A tyrosine on one of the target's helices marks this site, with a histidine and a proline in the adjoining loop and acidic side chains nearby. The target was an Smr domain-containing protein from a marine sediment metagenome, possibly a single domain of it, and the binder was a 118-residue nanobody. All structures and outcomes described here were predicted by computation, and none was measured.

Target sequence: MVKVDLHGLTLADAVSEVDREINHNFIQEIEDRRIEFVTGWGNVLQPGVREYLSEHPLVKEIRADGASLRILLEDL

Starting nanobody: QVQLQESGGGLVQAGGSLRLSCAGSGRTDEINVVAWFRQAPGKEREFVSSIDFSDGKKVYRDSVKGRFTIARDNAANAVYLQMNSLKPEDTAVYYCAALSIRELKSYWGQGTQVTVSS

Numbering runs sequentially along each chain, without an antibody scheme. In the starting model, the nanobody's CDR3 lay against the target's Tyr52, Glu55, His56 and Pro57, while CDR2 met Phe26 and Ile27 on another helix. Each trial changed the parent sequence, the best nanobody up to that point, and was compared with it.

Trial 1 made the change Lys57→Glu in CDR2, where the lysine rested on the target's Ile27. The modelled interface was essentially unchanged, and the parent sequence stayed. Glutamate leaned on Ile27 too, suggesting that this contact used the side chain's carbon stem more than its charge.

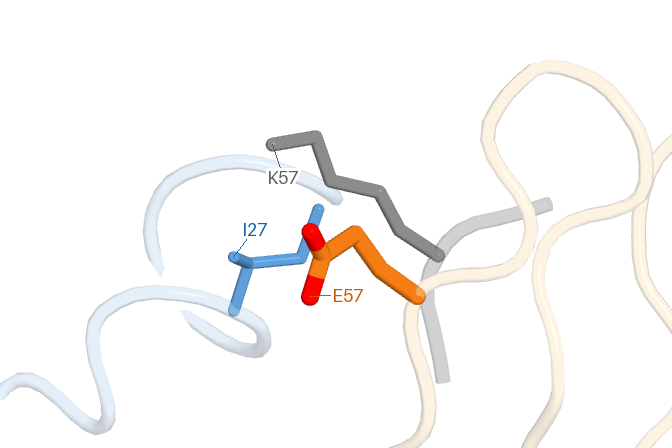
Lys57→Glu beside the target's Ile27, with the old side chain gray, the new one orange and target residues blue. Each close-up shows one of several predicted models, with close polar atoms joined by dashes; some don't hold up in repeat predictions, and the text doesn't count them.

Trial 2 paired Val59→Ala in CDR2 with Ser106→Thr in CDR3. The valine touched the target's Phe26, and the serine hydrogen-bonded to Glu55 through both backbone and side chain. The modelled interface deteriorated, and the pair was dropped. Alanine still reached Phe26, but threonine, now against Pro57, kept only the bond to Glu55's backbone. The binder's Phe47 also lost the target's Leu76. Thinner packing or poorer hydrogen bonding could have been responsible.

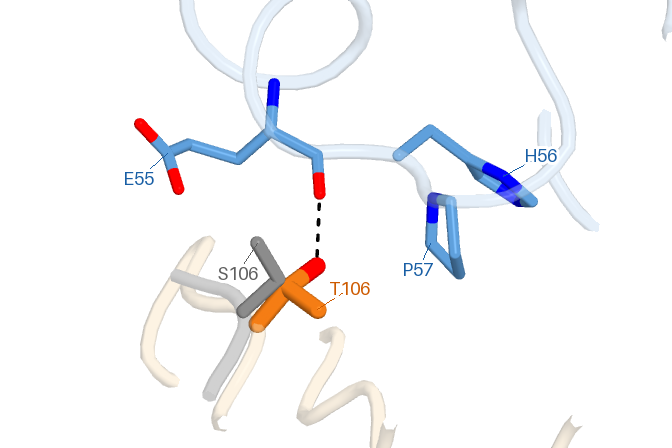
Ser106→Thr with the target's Glu55, His56 and Pro57.

Ile101→Phe and Leu104→Pro came together in trial 3. Both original CDR3 residues lay on the target's Tyr52, with Ile101 also meeting Asp19 and Leu104 meeting Val15. The modelled interface deteriorated sharply. The nanobody could not be placed reliably, perhaps because the ring was too bulky or proline distorted the loop.

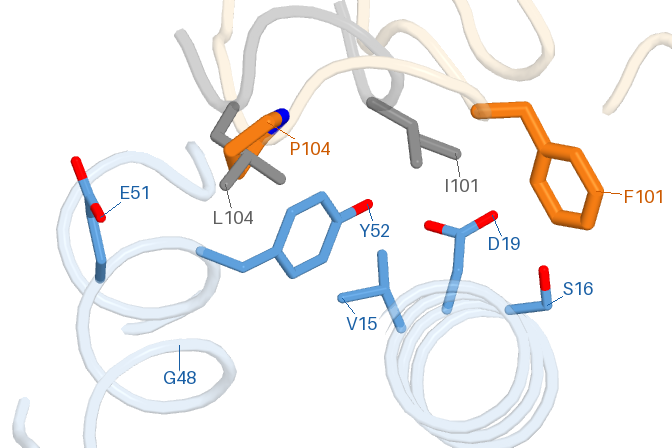
Ile101→Phe and Leu104→Pro near the target's Val15, Asp19 and Tyr52.

Trial 4 combined Leu99→Asp, at a CDR3 residue nestled against the target's Tyr52, His56 and Pro57, with Ser106→Tyr at the partner of Glu55. A large deterioration of the modelled interface followed, leaving no dependable pose. Burying a carboxylate against rings is costly, and tyrosine may have been too large for the serine's place.

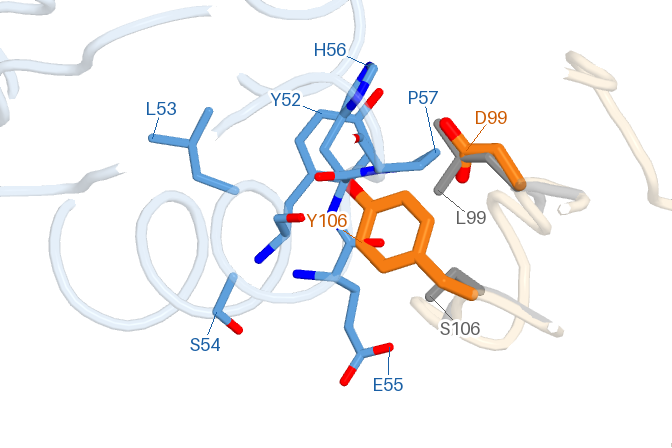
Leu99→Asp and Ser106→Tyr, laid onto the earlier pose, near the target's Tyr52, Glu55, His56 and Pro57.

Trial 5 tried Leu99→Phe and Ser106→Pro at the same contacts with the target's Tyr52 and the Glu55 to Pro57 stretch. Again the modelled interface deteriorated greatly, and the binding mode was uncertain. Proline has neither a hydroxyl nor a backbone NH to offer Glu55, although crowding by phenylalanine could also have mattered.

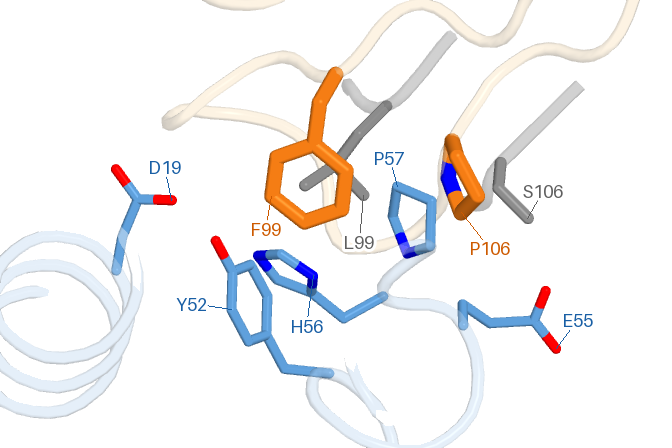
Leu99→Phe and Ser106→Pro beside the target's Tyr52, Glu55, His56 and Pro57.

In trial 6, Asp55→Ser altered a CDR2 residue with no lasting target contact, while Ile101→Val shortened the side chain on the target's Asp19 and Tyr52. The modelled interface improved greatly, and this became the parent sequence. Valine kept Tyr52 but left Asp19, and serine made no consistent contact. The contacts do not explain the gain, though removing a negative charge may have helped near an acidic surface.

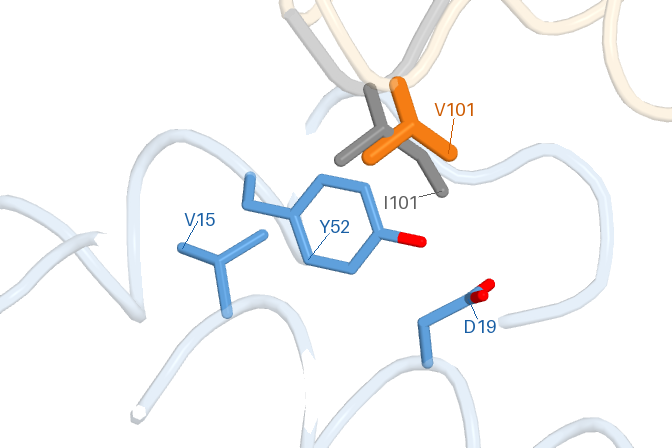
Ile101→Val with the target's Val15, Asp19 and Tyr52.

Trial 7 introduced Asp52→Ser and Val59→Phe in CDR2, where the aspartate grazed the target's Asn23 and the valine sat on Phe26. The modelled interface deteriorated severely, and no trustworthy pose emerged. A ring may not have fitted the valine's space, but the serine's effect could not be separated.

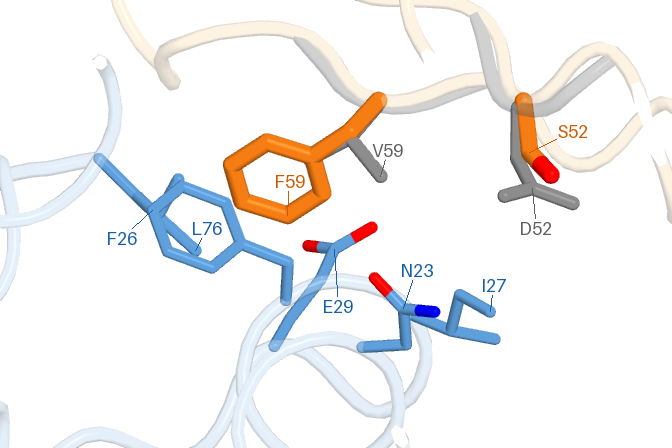
Asp52→Ser and Val59→Phe, laid onto the earlier pose, near the target's Asn23, Phe26 and Ile27.

Val101→Ile and Leu104→Ile, in trial 8, replaced residues that both now rested on the target's Tyr52. The modelled interface held about level, so the parent sequence was retained. Ile101 regained Asp19, and Ile104 touched Glu51 as well as Tyr52. This surface apparently tolerated some exchange among aliphatic side chains.

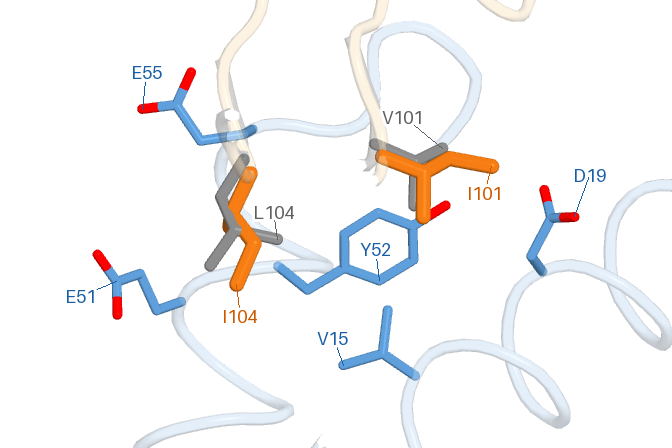
Val101→Ile and Leu104→Ile around the target's Asp19, Glu51 and Tyr52.

Trial 9 brought Val59→Glu to the contact with the target's Phe26 and Ser106→Met to the hydrogen bonds with Glu55. The modelled interface deteriorated heavily, with no settled placement. Each change plausibly mismatched its surroundings, one putting charge against an aromatic ring and the other removing a hydroxyl.

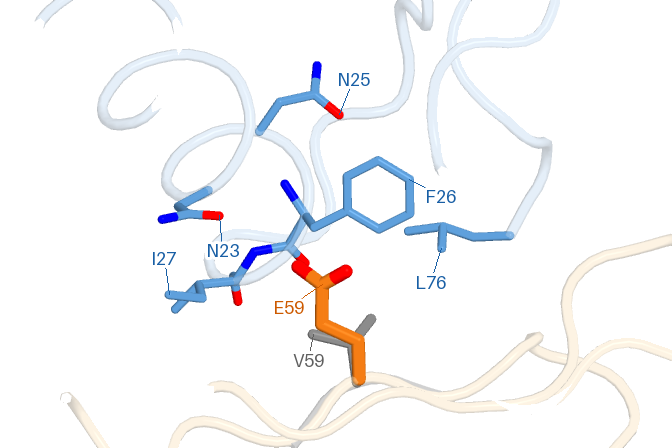
Val59→Glu, laid onto the earlier pose, near the target's Phe26, Ile27 and Leu76.

Trial 10 joined Asp52→Gly, at the edge of the target's Asn23, to Leu104→Ile on Tyr52. The modelled interface deteriorated markedly, and the pose became unreliable. Since Ile104 had been tolerated alongside Ile101, suspicion fell on glycine loosening CDR2, although Ile104 might have behaved differently next to valine.

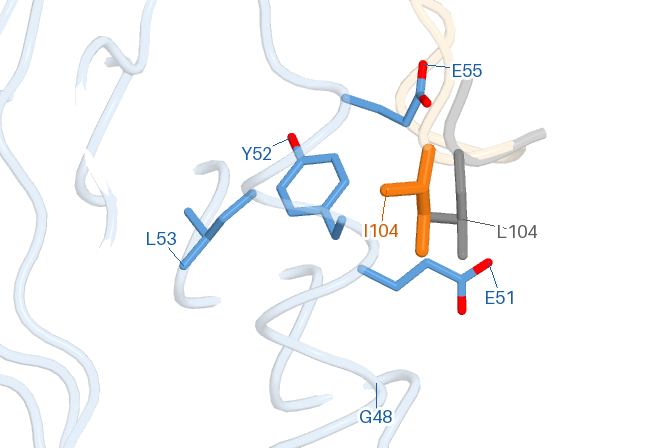
Leu104→Ile, laid onto the earlier pose, beside the target's Glu51, Tyr52 and Glu55.

Trial 11 tested Leu99→Arg and Ser106→Gly, where leucine lay on the target's His56 and Pro57 and serine bonded to Glu55. The modelled interface deteriorated. Arginine covered His56 and Pro57, packed against Tyr52 and hydrogen-bonded to it, while glycine held Glu55 only backbone to backbone. The binder's Val101 lost Tyr52, and its Val59 gained Leu76. The new contacts seemingly did not repay the lost hydroxyl and packing.

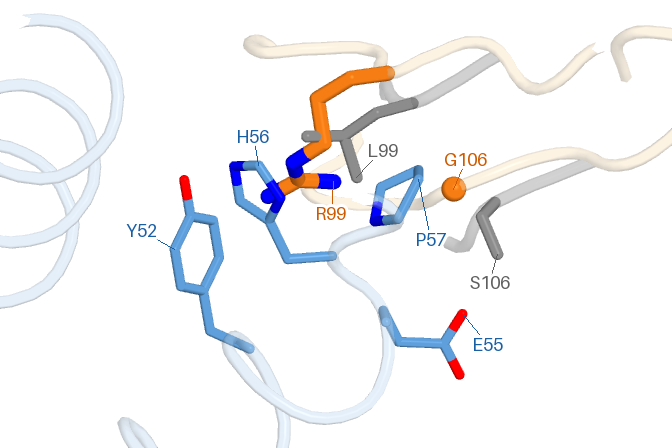
Leu99→Arg and Ser106→Gly with the target's Tyr52, Glu55, His56 and Pro57.

With Val59→Ser and Leu99→Lys, trial 12 changed the residues touching the target's Phe26 and its His56 and Pro57, respectively. There was a steep deterioration in the modelled interface, and no credible pose remained. Making both hydrophobic contacts polar at once probably cost too much packing.

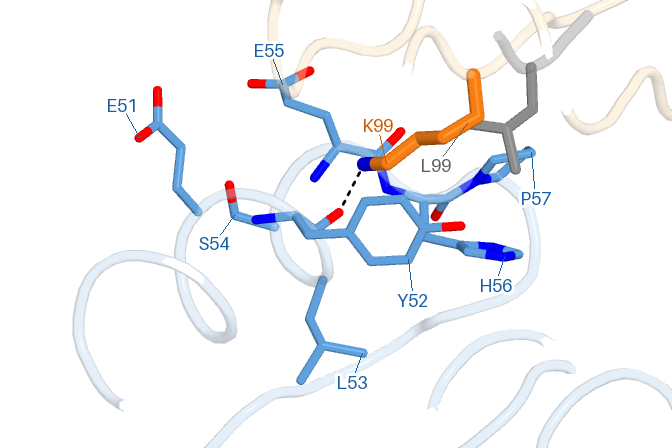
Leu99→Lys near the target's Tyr52, Glu55, His56 and Pro57.

Trial 13 used Val59→Phe and Leu104→Phe, replacing aliphatic residues on the target's Phe26 and Tyr52. The modelled interface deteriorated drastically, leaving the nanobody's position in doubt. Aromatic partners did not guarantee room for more rings. Phe59 had also featured in trial 7, making it a suspect, but it was never tested alone.

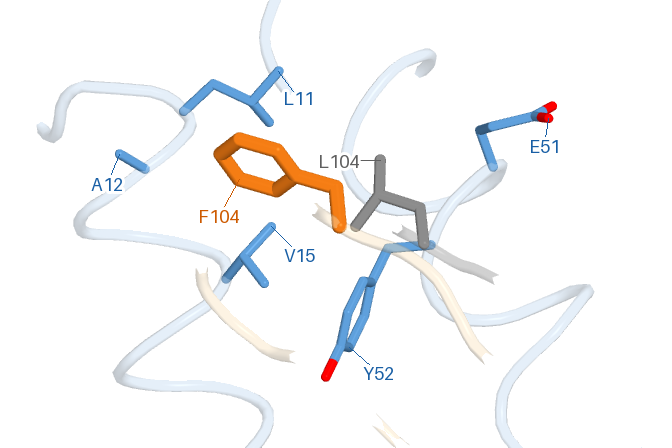
Leu104→Phe near the target's Val15, Glu51 and Tyr52.

In trial 14, Lys57→Arg at the target's Ile27 accompanied Ala97→Val, at a CDR3 residue touching Pro57. The modelled interface deteriorated substantially. Both residues kept their partners, and the binder's Asp52 even gained a hydrogen bond to the target's Asn23, so the contacts leave the result unexplained.

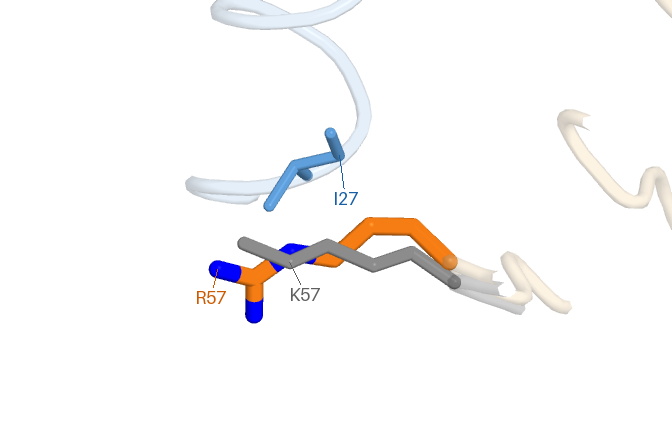
Lys57→Arg against the target's Ile27.

Trial 15 combined Lys57→Glu, on the target's Ile27, with Leu104→Met, on Tyr52. The modelled interface improved by a wide margin, and both changes entered the parent sequence. Glutamate stayed on Ile27, methionine spanned Val15 and Tyr52, and the binder's Ser106 added contact with the target's Pro57. Methionine's flexible reach was the likelier cause, because Glu57 alone had been neutral, albeit in an earlier background.

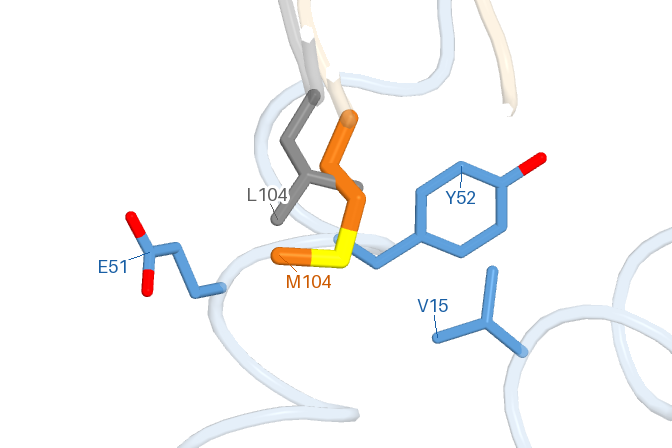
Leu104→Met with the target's Val15, Glu51 and Tyr52.

Trial 16 made only Ser106→Met, replacing the serine that bonded to the target's Glu55 and touched Pro57. The modelled interface deteriorated strongly. Methionine kept a backbone bond to Glu55 and the Pro57 contact, but the other bonds vanished and the nanobody shifted. Its framework residues Phe37, Phe47 and Arg61 lost the target's Glu74, Phe26 and Leu76, respectively. The small, hydroxyl-bearing serine thus appeared to help seat the whole binder.

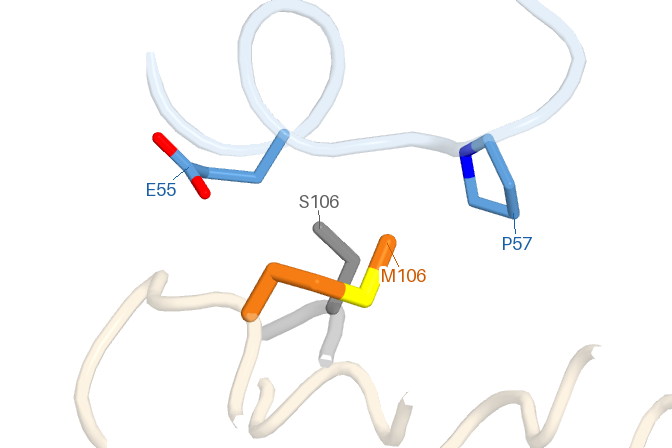
Ser106→Met beside the target's Glu55 and Pro57.

Trial 17 was Asp52→Phe alone, at the CDR2 residue that only brushed the target's Asn23. The modelled interface improved, and the variant became the parent sequence. The ring lay against Asn23, Phe26, Ile27 and Leu58. It probably filled a largely hydrophobic patch that aspartate had left uncovered, while also removing a charge that had initially sat near the target's Asp19.

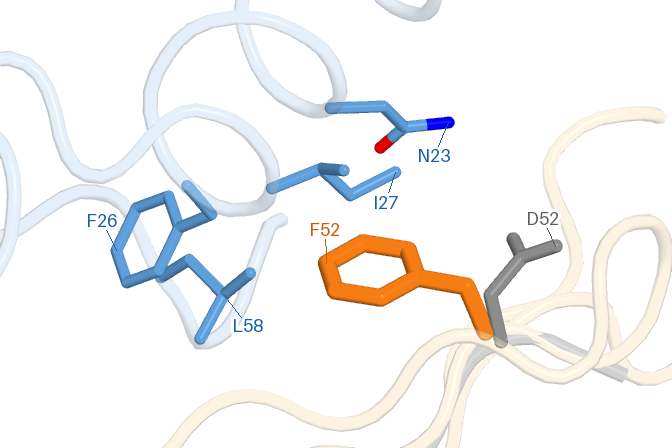
Asp52→Phe among the target's Asn23, Phe26, Ile27 and Leu58.

Trial 18 applied Phe52→Asn to that ring and Val59→Arg to the valine now touching the target's Phe26 and Ile27. The modelled interface deteriorated dramatically, and no convincing pose was found. Both changes put polar groups against a nonpolar patch, which likely undid its packing.

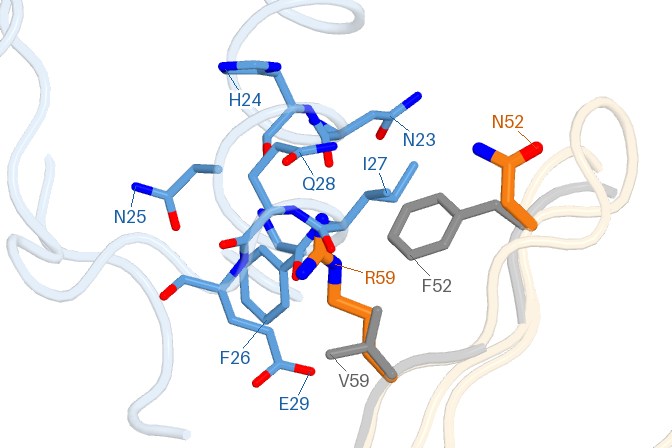
Phe52→Asn and Val59→Arg, laid onto the earlier pose, near the target's Asn23, Phe26 and Ile27.

The best design was therefore that of trial 17, carrying Asp52→Phe, Asp55→Ser, Lys57→Glu, Ile101→Val and Leu104→Met. Its modelled interface was confidently predicted and greatly improved over the start.

Final nanobody: QVQLQESGGGLVQAGGSLRLSCAGSGRTDEINVVAWFRQAPGKEREFVSSIFFSSGEKVYRDSVKGRFTIARDNAANAVYLQMNSLKPEDTAVYYCAALSVREMKSYWGQGTQVTVSS

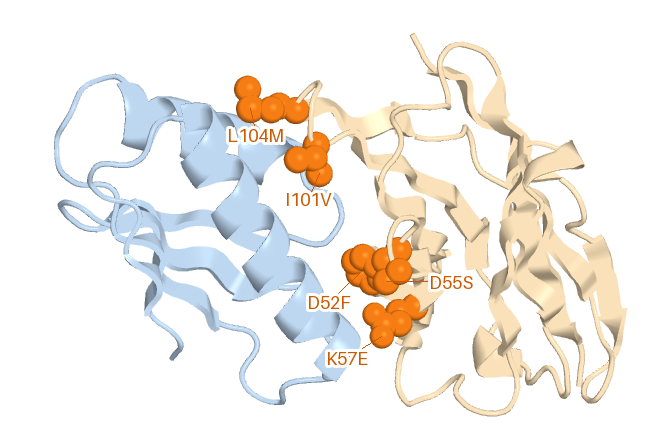
The final complex, with the target pale blue, the binder pale orange and side chains differing from the start as orange spheres.

For this target, the predictions favored hydrophobic cover on two patches, with a small polar anchor. Against the target's Phe26, Ile27 and Leu58, they favored phenylalanine at binder position 52, with compact valine at 59. Around the target's Val15, Tyr52, His56 and Pro57, they favored aliphatic side chains: leucine at 99, valine or isoleucine at 101 and flexible methionine at 104. Serine at 106 best served the target's Glu55. The neutral serine at binder position 55 and glutamate at 57 accompanied gains without being shown to cause them.

The framework, never varied, completed the predicted interface. Its Phe37 and Trp108 lay on the target's Pro57, Phe47 lay on Phe26, Leu58, Glu74 and Leu76, and Lys65 formed a salt bridge with Glu29.

The predictions argued most directly against replacing the binder's Ser106 with a long nonpolar residue. More tentatively, since these changes came in pairs, they disfavored charges or rings at 59 and 99, rings at 101 and 104, proline at 104 or 106, and glycine, serine or asparagine at 52.